Target, head-tail adaptor protein: MTKAINPSRMRFRIEFGKEKATDQFNPNTGKPIKGFVPEFERWAGQWSLTQTQQITLAGAGITKAVVFFIRHDSNITDEYEIRKDGDIFTIHSIAYDDGLTADGFDLITCQKVVKHS

Starting nanobody (VHH), with residues numbered sequentially along the chain: QLQLVESGGGLVQPGGSLRLSCAASGFTIILYWMAWVRQPHGKGLEYIAQIKPISDETYYSDSVKGRFTISRDNAKNTLYLQMNSLKPEDTAMYYCAKSRWLSGGEIDYKGQGTQVTVSS

This is the structural model for those sequences.
């Protein structure tokens, strides 16, 4: 079934964390340097959005959306950011699935933070 | 502001059909569990149908399975309930609901409802 999530499709780790003041200070301003501070990791996979779904989400302001799936964890909220392979993502929404069905995986809709390099 | 506006209720004879609509605003329904719940007069809320965000997987209570069909139109941001083979026990106020959860008892927001009355 194309809807069933196979655990073997969770092929990478994603970090959940928050942007926080670090222990480092900007020597020019004296202010703490802010950065992503990881708190925990989860095995994840990427849900393949159809073109129609991408258009719908773009119309709602979520352009180039990325959807991750993870095993259910109600402690994960949209207060977190995600880091994957050095890229930071903001969470727009989480759809929880507590496993009442065989496909009890949460869906996290997010968007990569664009930075100048 | 979040808003869910149900419509399409009315008086119908047993065996008849109705199609309920729920126009959503203030959020996009593709991202949330969307549900129909009903409340017979003087009784509690009953979960009857739910649709999973993104994947469109659907779930039904035993009382309506095979007779009712939940669907959504993501482009119109509208949820539907097709009700066929209506029975007097289907008489209730019908609400559209938004949830972040499959577990049908937790509702983030519920509309004002539309009355369905099935009587001869």
């Amino acid at each position: 079934m194309t809807k069933a999530i196979n655990p073997s499709r969770m092929r990478f780790r994603i970090e959940f964390g928050k942007e926080k003041a670090t222990d480092q200070f900007n020597p020019n301003t004296g202010k703490p340097i802010k950065g992503f501070v990881p708190e925990f990791e989860r095995w994840a996979g990427q849900w393949s959005l159809t073109q129609t779904q991408q258009i719908t989400l773009a119309g709602a302001g979520i352009t180039k959306a990325v959807v991750f799936f993870i095993r259910h964890d109600s402690n994960i909220t949209d207060e977190y950011e995600i880091r994957k392979d050095g890229d930071i993502f903001t969470i727009h929404s989480i759809a929880y699935d507590d496993g009442l069905t065989a496909d009890g995986f949460d869906l996290i809709t997010c968007q990569k933070v664009v930075k100048h390099s | 502001q979040l808003q869910l506006v149900e419509s399409g209720g009315g008086l119908v004879q047993p065996g008849g059909s109705l199609r309920l609509s729920c126009a959503a605003s203030g959020f996009t329904i593709i991202l949330y569990w969307m549900a129909w719940v009903r409340q017979p007069h003087g009784k509690g809320l009953e979960y009857i149908a739910q649709i999973k965000p993104i994947s469109d997987e659907t779930y039904y209570s035993d009382s309506v399975k095979g007779r009712f069909t939940i669907s959504r139109d993501n482009a119109k941001n509208t949820l539907y309930l097709q009700m066929n083979s209506l029975k007097p026990e289907d008489t209730a106020m019908y609400y559209c609901a938004k949830s972040r959860w499959l577990s049908g008892g937790e509702i983030d927001y519920k509309g004002q409802g539309t009355q369905v009355t099935v009587s001869s």

All structures and binding outcomes here were computed, and none was measured in an assay.

## Round 1: W101F

W101F was predicted to leave binding about the same, so the starting design remained the reference. The binder's Trp101 lay against target His72, Ser74 and Tyr96. The smaller phenylalanine kept Tyr96 and met Asp98 in place of the other two, while binder Leu102 lost target Leu100. The full reach of the indole seemed dispensable.

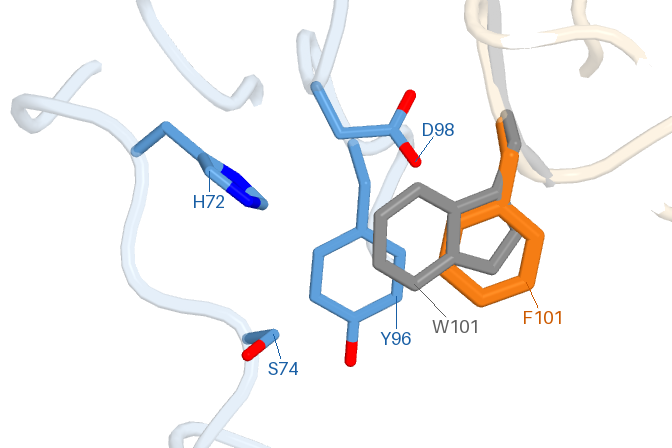
W101F beside target His72, Ser74, Tyr96 and Asp98, with the old side chain gray, the new one orange and target residues blue. Each close-up shows one of several predicted models, with close polar atoms joined by dashes; only those that persist from model to model count as bonds in the text.

## Round 2: K52E/L102S

The K52E/L102S variant was expected to be a far weaker binder. In the reference, Lys52 formed a salt bridge with target Asp97, and Leu102 touched target Leu100 and made a backbone hydrogen bond with Tyr96. The variant could not be placed reliably. Glutamate probably repelled Asp97, although that cost could not be separated from the loss of leucine.

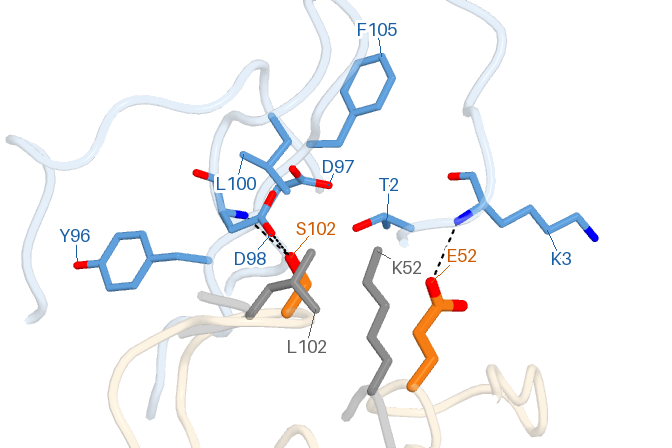
K52E/L102S with target Thr2, Lys3, Tyr96, Asp97, Asp98, Leu100 and Phe105.

## Round 3: L31F/W101S

Together, L31F/W101S were predicted to impair binding. Binder Leu31 had nestled among target Leu57, Ile62 and Thr109, a largely nonpolar patch formed by a helix, a loop and a strand. No dependable pose emerged. A rigid phenyl ring may have fitted that patch poorly, and serine at binder position 101 would have offered little surface to target Tyr96.

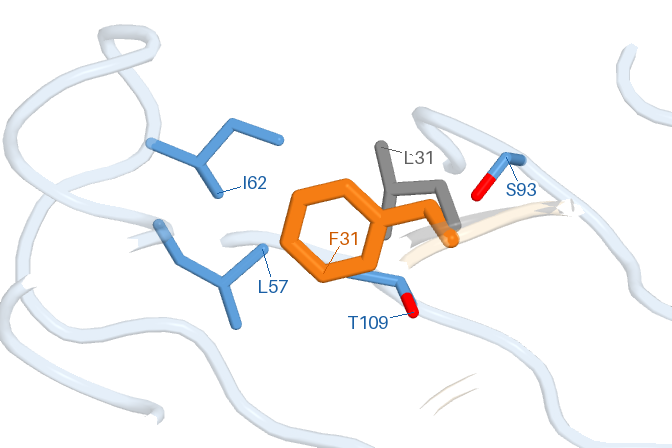
L31F laid onto the reference pose, near target Leu57, Ile62, Ser93 and Thr109.

## Round 4: L31N/S55D

L31N/S55D was expected to hurt severely. The variant's position on the target was uncertain, leaving only the old contacts as a guide. Asparagine put a polar amide where binder Leu31 had covered target Leu57 and Ile62, and aspartate put a charge where binder Ser55 had touched target Trp47. Either group could have been costly to bury.

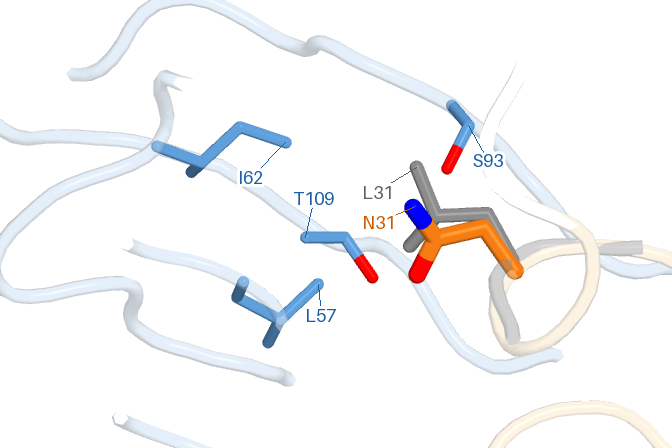
L31N superimposed on the reference pose, with target Leu57, Ile62, Ser93 and Thr109.

## Round 5: R100Y/L102H

Predicted binding hardly moved with R100Y/L102H. Binder Tyr100 kept the backbone hydrogen bond to target Tyr96, though not the packing that arginine had supplied. Binder His102 gave up leucine's contacts with target Tyr96 and Leu100 and rested against Thr101. The surviving bond needed no particular side chain, which may have contributed to the tolerance.

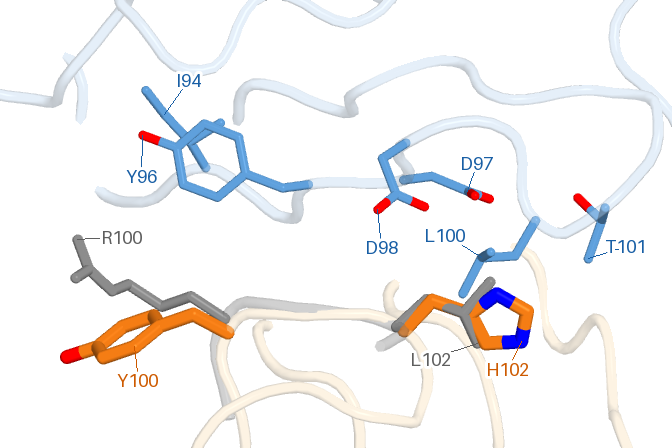
R100Y/L102H with target Ile94, Tyr96, Asp97, Asp98, Leu100 and Thr101.

## Round 6: W101T/S103K

W101T/S103K was expected neither to help nor to hurt. Binder Thr101 lost target His72 and Ser74 but stayed against Tyr96, and it hydrogen-bonded to that residue's backbone and to Asp98. Binder Ser103 had only grazed target Asp98 and Leu100, and lysine found no lasting partner. The new polar contacts may have offset the losses, which included binder Leu102's backbone bond to target Tyr96.

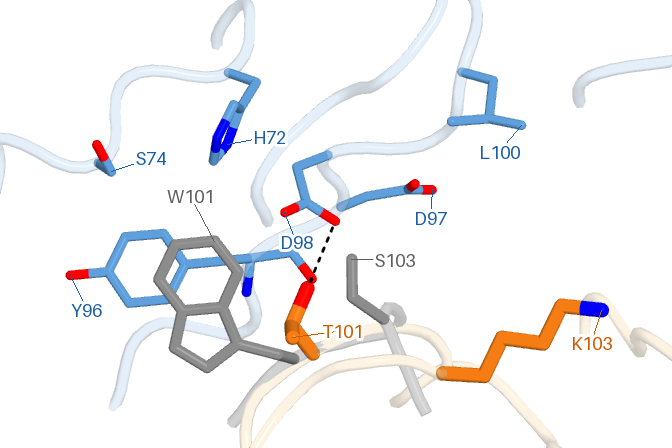
W101T/S103K with target His72, Ser74, Tyr96, Asp97, Asp98 and Leu100.

## Round 7: S55Q

S55Q made no appreciable difference to predicted binding. The longer glutamine preserved serine's contact with target Trp47 and extended to Ile5, while binder Trp101 picked up target Asp98. These extra contacts brought no evident benefit, perhaps because restraining a flexible polar side chain cost about as much as it returned.

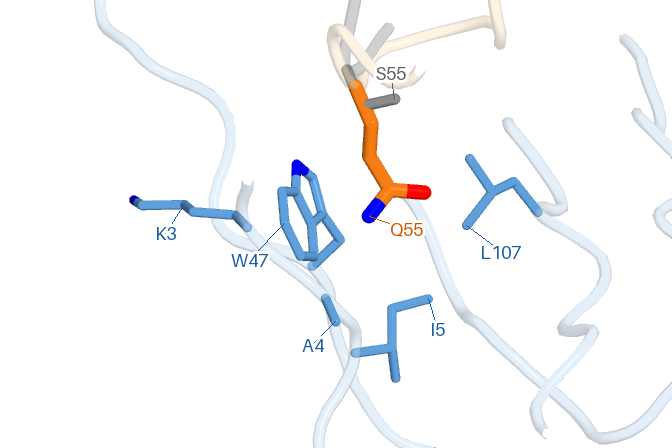
S55Q with target Lys3, Ala4, Ile5, Trp47 and Leu107.

## Round 8: W101Y

The W101Y variant was expected to bind about as well as the reference. Like phenylalanine, tyrosine sat against target Tyr96 and Asp98 and let go of His72 and Ser74. Binder Leu102 traded target Leu100 for Asp97, and the backbones of binder Leu102 and Ser103 bonded to Asp98. The loop appeared to have several comparable ways of meeting this surface.

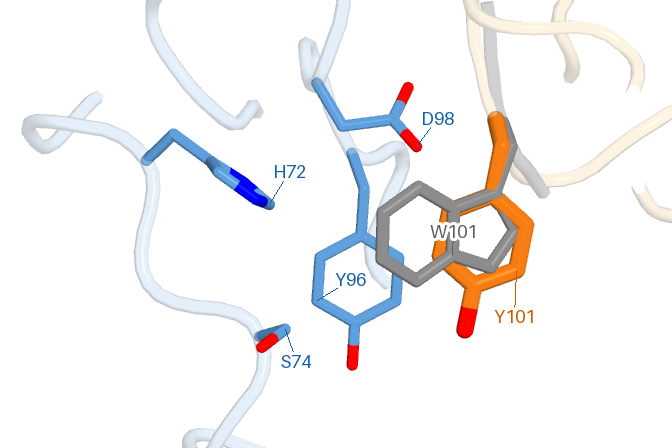
W101Y with target His72, Ser74, Tyr96 and Asp98.

## Round 9: Y59F

Y59F was predicted to be neutral, and the starting design was still the reference. Binder Tyr59 had leaned on target Thr101, whereas phenylalanine, lacking the hydroxyl, made no persistent contact. That interaction therefore seemed to contribute little.

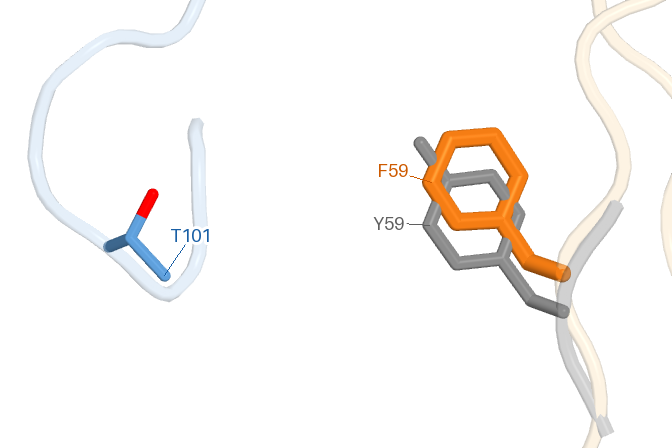
Y59F beside target Thr101.

## Round 10: L31F/S55R

A weaker binder was expected from L31F/S55R. No trustworthy pose showed what became of binder Leu31's contacts with target Leu57, Ile62 and Thr109, or binder Ser55's with target Trp47. Both variants carrying Phe31 had now fared worse, which suggested a preference for leucine. Each had a second substitution, however, and here the bulky, charged arginine could also have been responsible.

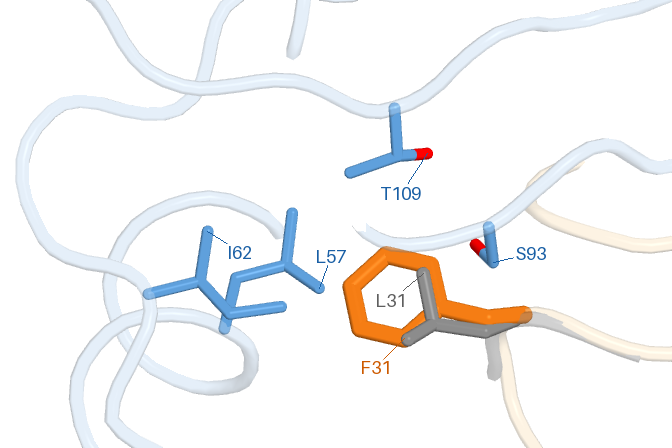
L31F overlaid on the reference pose, among target Leu57, Ile62, Ser93 and Thr109.

## Round 11: I54L

I54L was predicted to improve binding, and the variant became the reference. Binder Ile54 had contacted target Trp47 and Leu107, with a backbone hydrogen bond to Gln53. Leucine retained these and also reached Leu49 and Val67. Moving the branch one carbon outward probably let the same volume fill this hydrophobic pocket better. Elsewhere, binder Trp101 gained target Asp98, binder Ser55 left Trp47, and binder Leu102 lost its backbone bond to Tyr96.

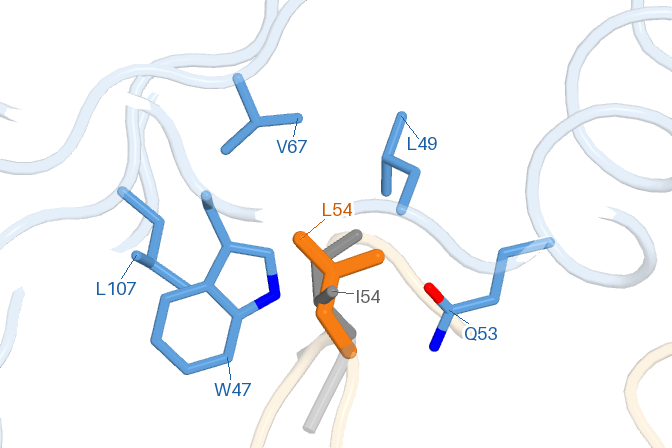
I54L with target Trp47, Leu49, Gln53, Val67 and Leu107.

## Round 12: W101V

On the Leu54 reference, W101V left predicted binding essentially unchanged. Valine kept only target Tyr96, dropping His72, Ser74 and Asp98. Binder Tyr59 regained target Thr101, while binder Ile30 lost target Gln53 and binder Leu54 lost Trp47 and Leu107. The contacts did not explain why these losses cost so little, but position 101 evidently did not require an aromatic ring.

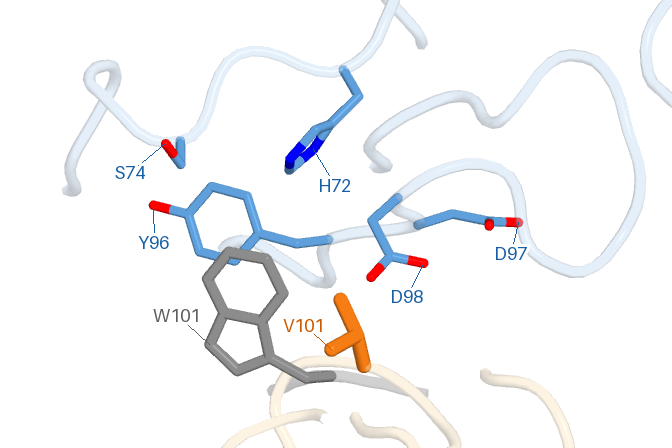
W101V with target His72, Ser74, Tyr96, Asp97 and Asp98.

## Round 13: T28F/W33L

T28F/W33L was expected to hurt. Binder Phe28 added target Ile62 to threonine's contact with Ala60. Binder Trp33 had rested on target Asp97 and hydrogen-bonded to the Tyr96 backbone, and leucine, with no side-chain donor, did neither. The binder also lost the Lys52 salt bridge and the contacts of Pro53 and Leu54 with target Ala95 and Leu49, respectively, though its Leu102 gained Ala95 and Tyr96. Removing the indole was the likelier cause, but neither substitution was tested alone.

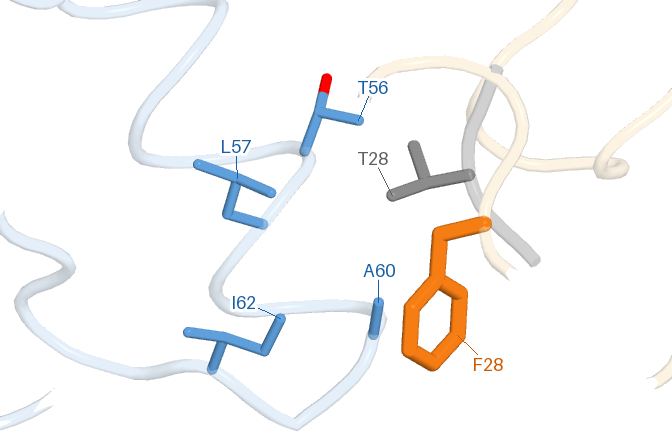
T28F with target Thr56, Leu57, Ala60 and Ile62.

## Round 14: T28I/I30R

With T28I/I30R, binding was predicted to be greatly impaired. Binder Thr28 and Ile30 had faced the target's helical residues Ala60 and Gln53, respectively, and the variant settled into no reliable arrangement. A long, charged arginine may have been hard to accommodate against the helix, although a contribution from Ile28 could not be excluded.

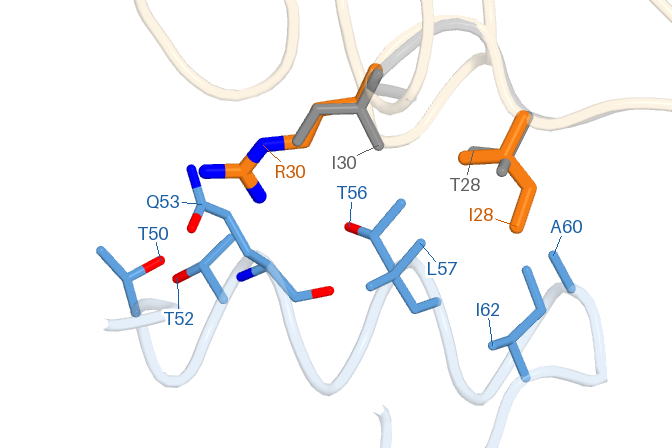
T28I/I30R laid onto the reference pose, near target Gln53, Thr56, Leu57, Ala60 and Ile62.

## Round 15: I30T

I30T alone was expected to give a much weaker binder. Isoleucine had touched target Gln53, but the smaller, more polar threonine held no stable contact. Binder Thr28 also came away from target Ala60, binder Lys52 lost its salt bridge to Asp97, and binder Leu54 lost Leu107. Nonpolar bulk at position 30 apparently helped seat the neighboring parts of the interface.

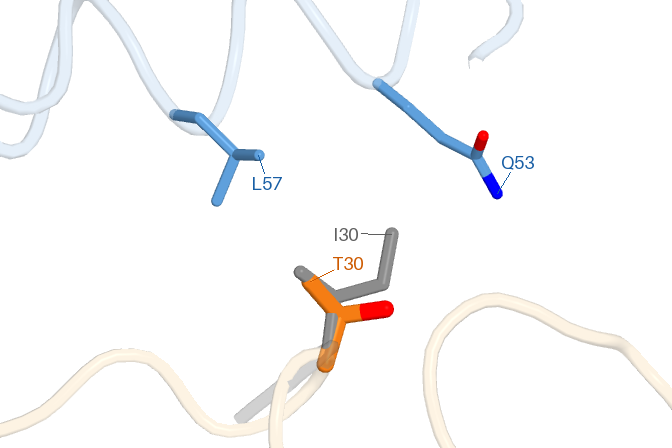
I30T with target Gln53 and Leu57.

## Round 16: I30L

I30L was expected to help, and it joined I54L in the reference. Where isoleucine had met only target Gln53, leucine lay along Gln53, Thr56 and Leu57, suggesting that its shape matched the helix better. Binder Leu102 gained backbone hydrogen bonds to target Tyr96 and Asp98 and a contact with Asp97. Binder Leu54 lost target Leu49, and binder Trp101 lost His72.

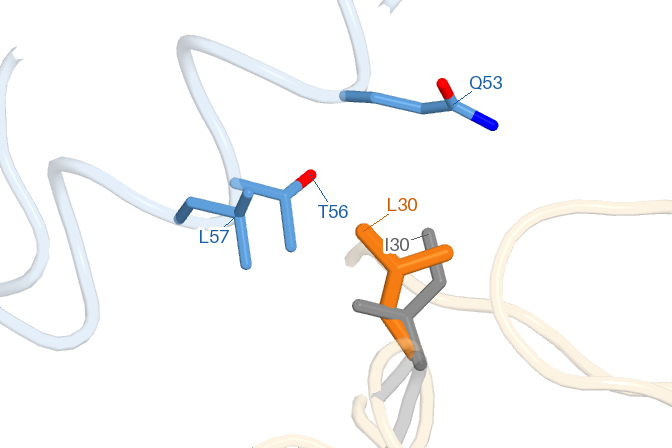
I30L with target Gln53, Thr56 and Leu57.

## Round 17: R100Y

R100Y was predicted to impair binding. Tyrosine kept both the backbone hydrogen bond and the packing with target Tyr96, so its own contacts did not explain the decline. Binder Trp101 regained target His72, but binder Leu102 lost Gly99 and its backbone bonds to Tyr96 and Asp98, suggesting an indirect cost along the loop. The same substitution had been tolerated in round 5, alongside L102H and on a different reference.

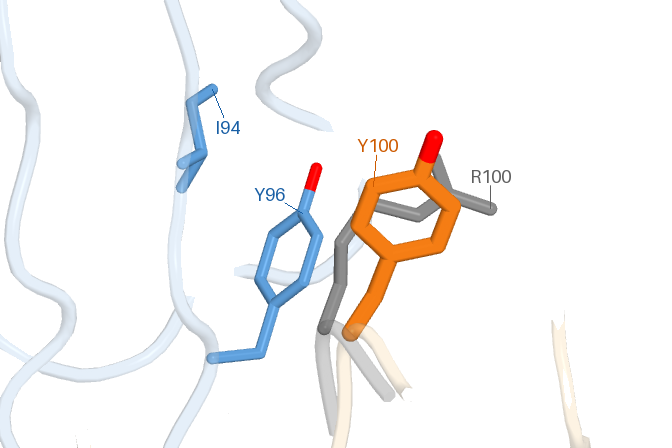
R100Y with target Ile94 and Tyr96.

## Round 18: L102N/G105R

The L102N/G105R variant was expected to be a stronger binder and became the reference. Binder Asn102 kept the backbone bond to target Tyr96 and the contact with Asp97, left Gly99, and hydrogen-bonded to both the backbone and side chain of Asp98. Binder Arg105 formed a salt bridge with that aspartate, where glycine had made no lasting contact. Both substitutions plausibly suited this acidic loop, and neither could be credited alone.

Elsewhere, binder Leu54 gained a backbone bond to target Trp47, and binder Trp101 recovered His72. Binder Tyr32 lost target Ser93, and binder Ser103 gave up its bonds to Asp98.

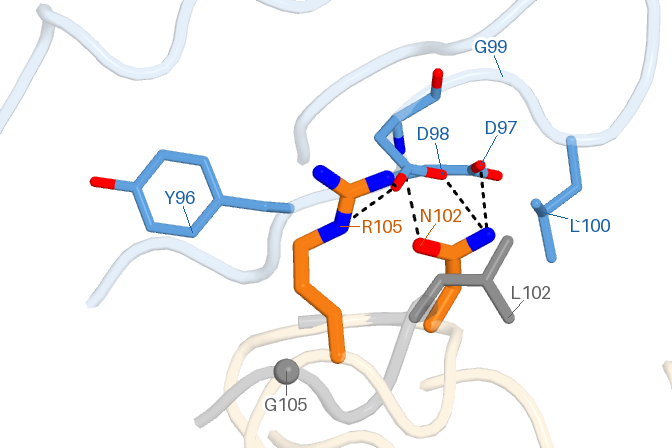
L102N/G105R with target Tyr96, Asp97, Asp98, Gly99 and Leu100.

## The best design and what the predictions favored

The best design carried I30L/I54L/L102N/G105R. It was expected to be a far stronger binder than the start, and its interface was modelled with confidence.

Its sequence: QLQLVESGGGLVQPGGSLRLSCAASGFTILLYWMAWVRQPHGKGLEYIAQIKPLSDETYYSDSVKGRFTISRDNAKNTLYLQMNSLKPEDTAMYYCAKSRWNSGREIDYKGQGTQVTVSS

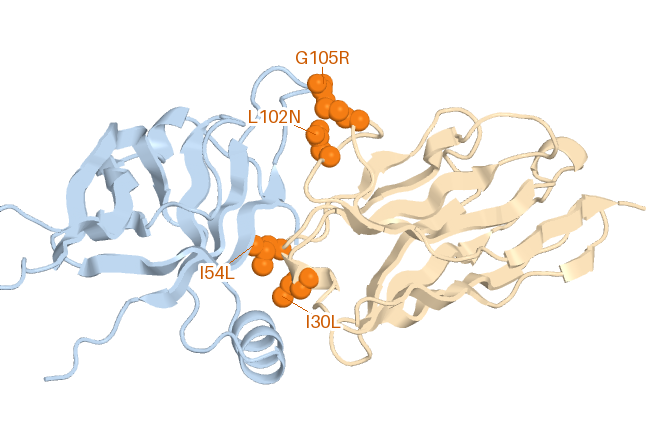
The whole final complex, with the target pale blue, the binder pale orange and the side chains that differ from the start as orange spheres.

On the target's nonpolar surfaces, the predictions favored leucine: at binder position 30 along the helix bearing Gln53, Thr56 and Leu57, at 31 against Leu57 and Thr109, and at 54 among Trp47, Val67 and Leu107. Shape mattered, since leucine outranked its isomer at both 30 and 54. The case for Leu31 rested only on paired substitutions.

Along target Tyr96 to Asp98, they favored hydrogen bonding and complementary charge. The binder's backbone at Arg100 and Asn102 paired with Tyr96, its Trp33 supplied a donor and a broad ring, and its Asn102 amide and Arg105 charge engaged Asp98. Binder position 101 accepted aromatic or small branched side chains, all of which kept contact with target Tyr96, while Gln55 and Phe59 in the binder were neutral.

The predictions disfavored threonine at binder position 30 and, with Leu102 present, tyrosine at 100. Paired substitutions also argued, less directly, against arginine at 30, phenylalanine or asparagine at 31, removal of Trp33 and a charge at 55. The same held for an acid at 52 facing target Asp97, even though the Lys52 salt bridge was not among the final contacts.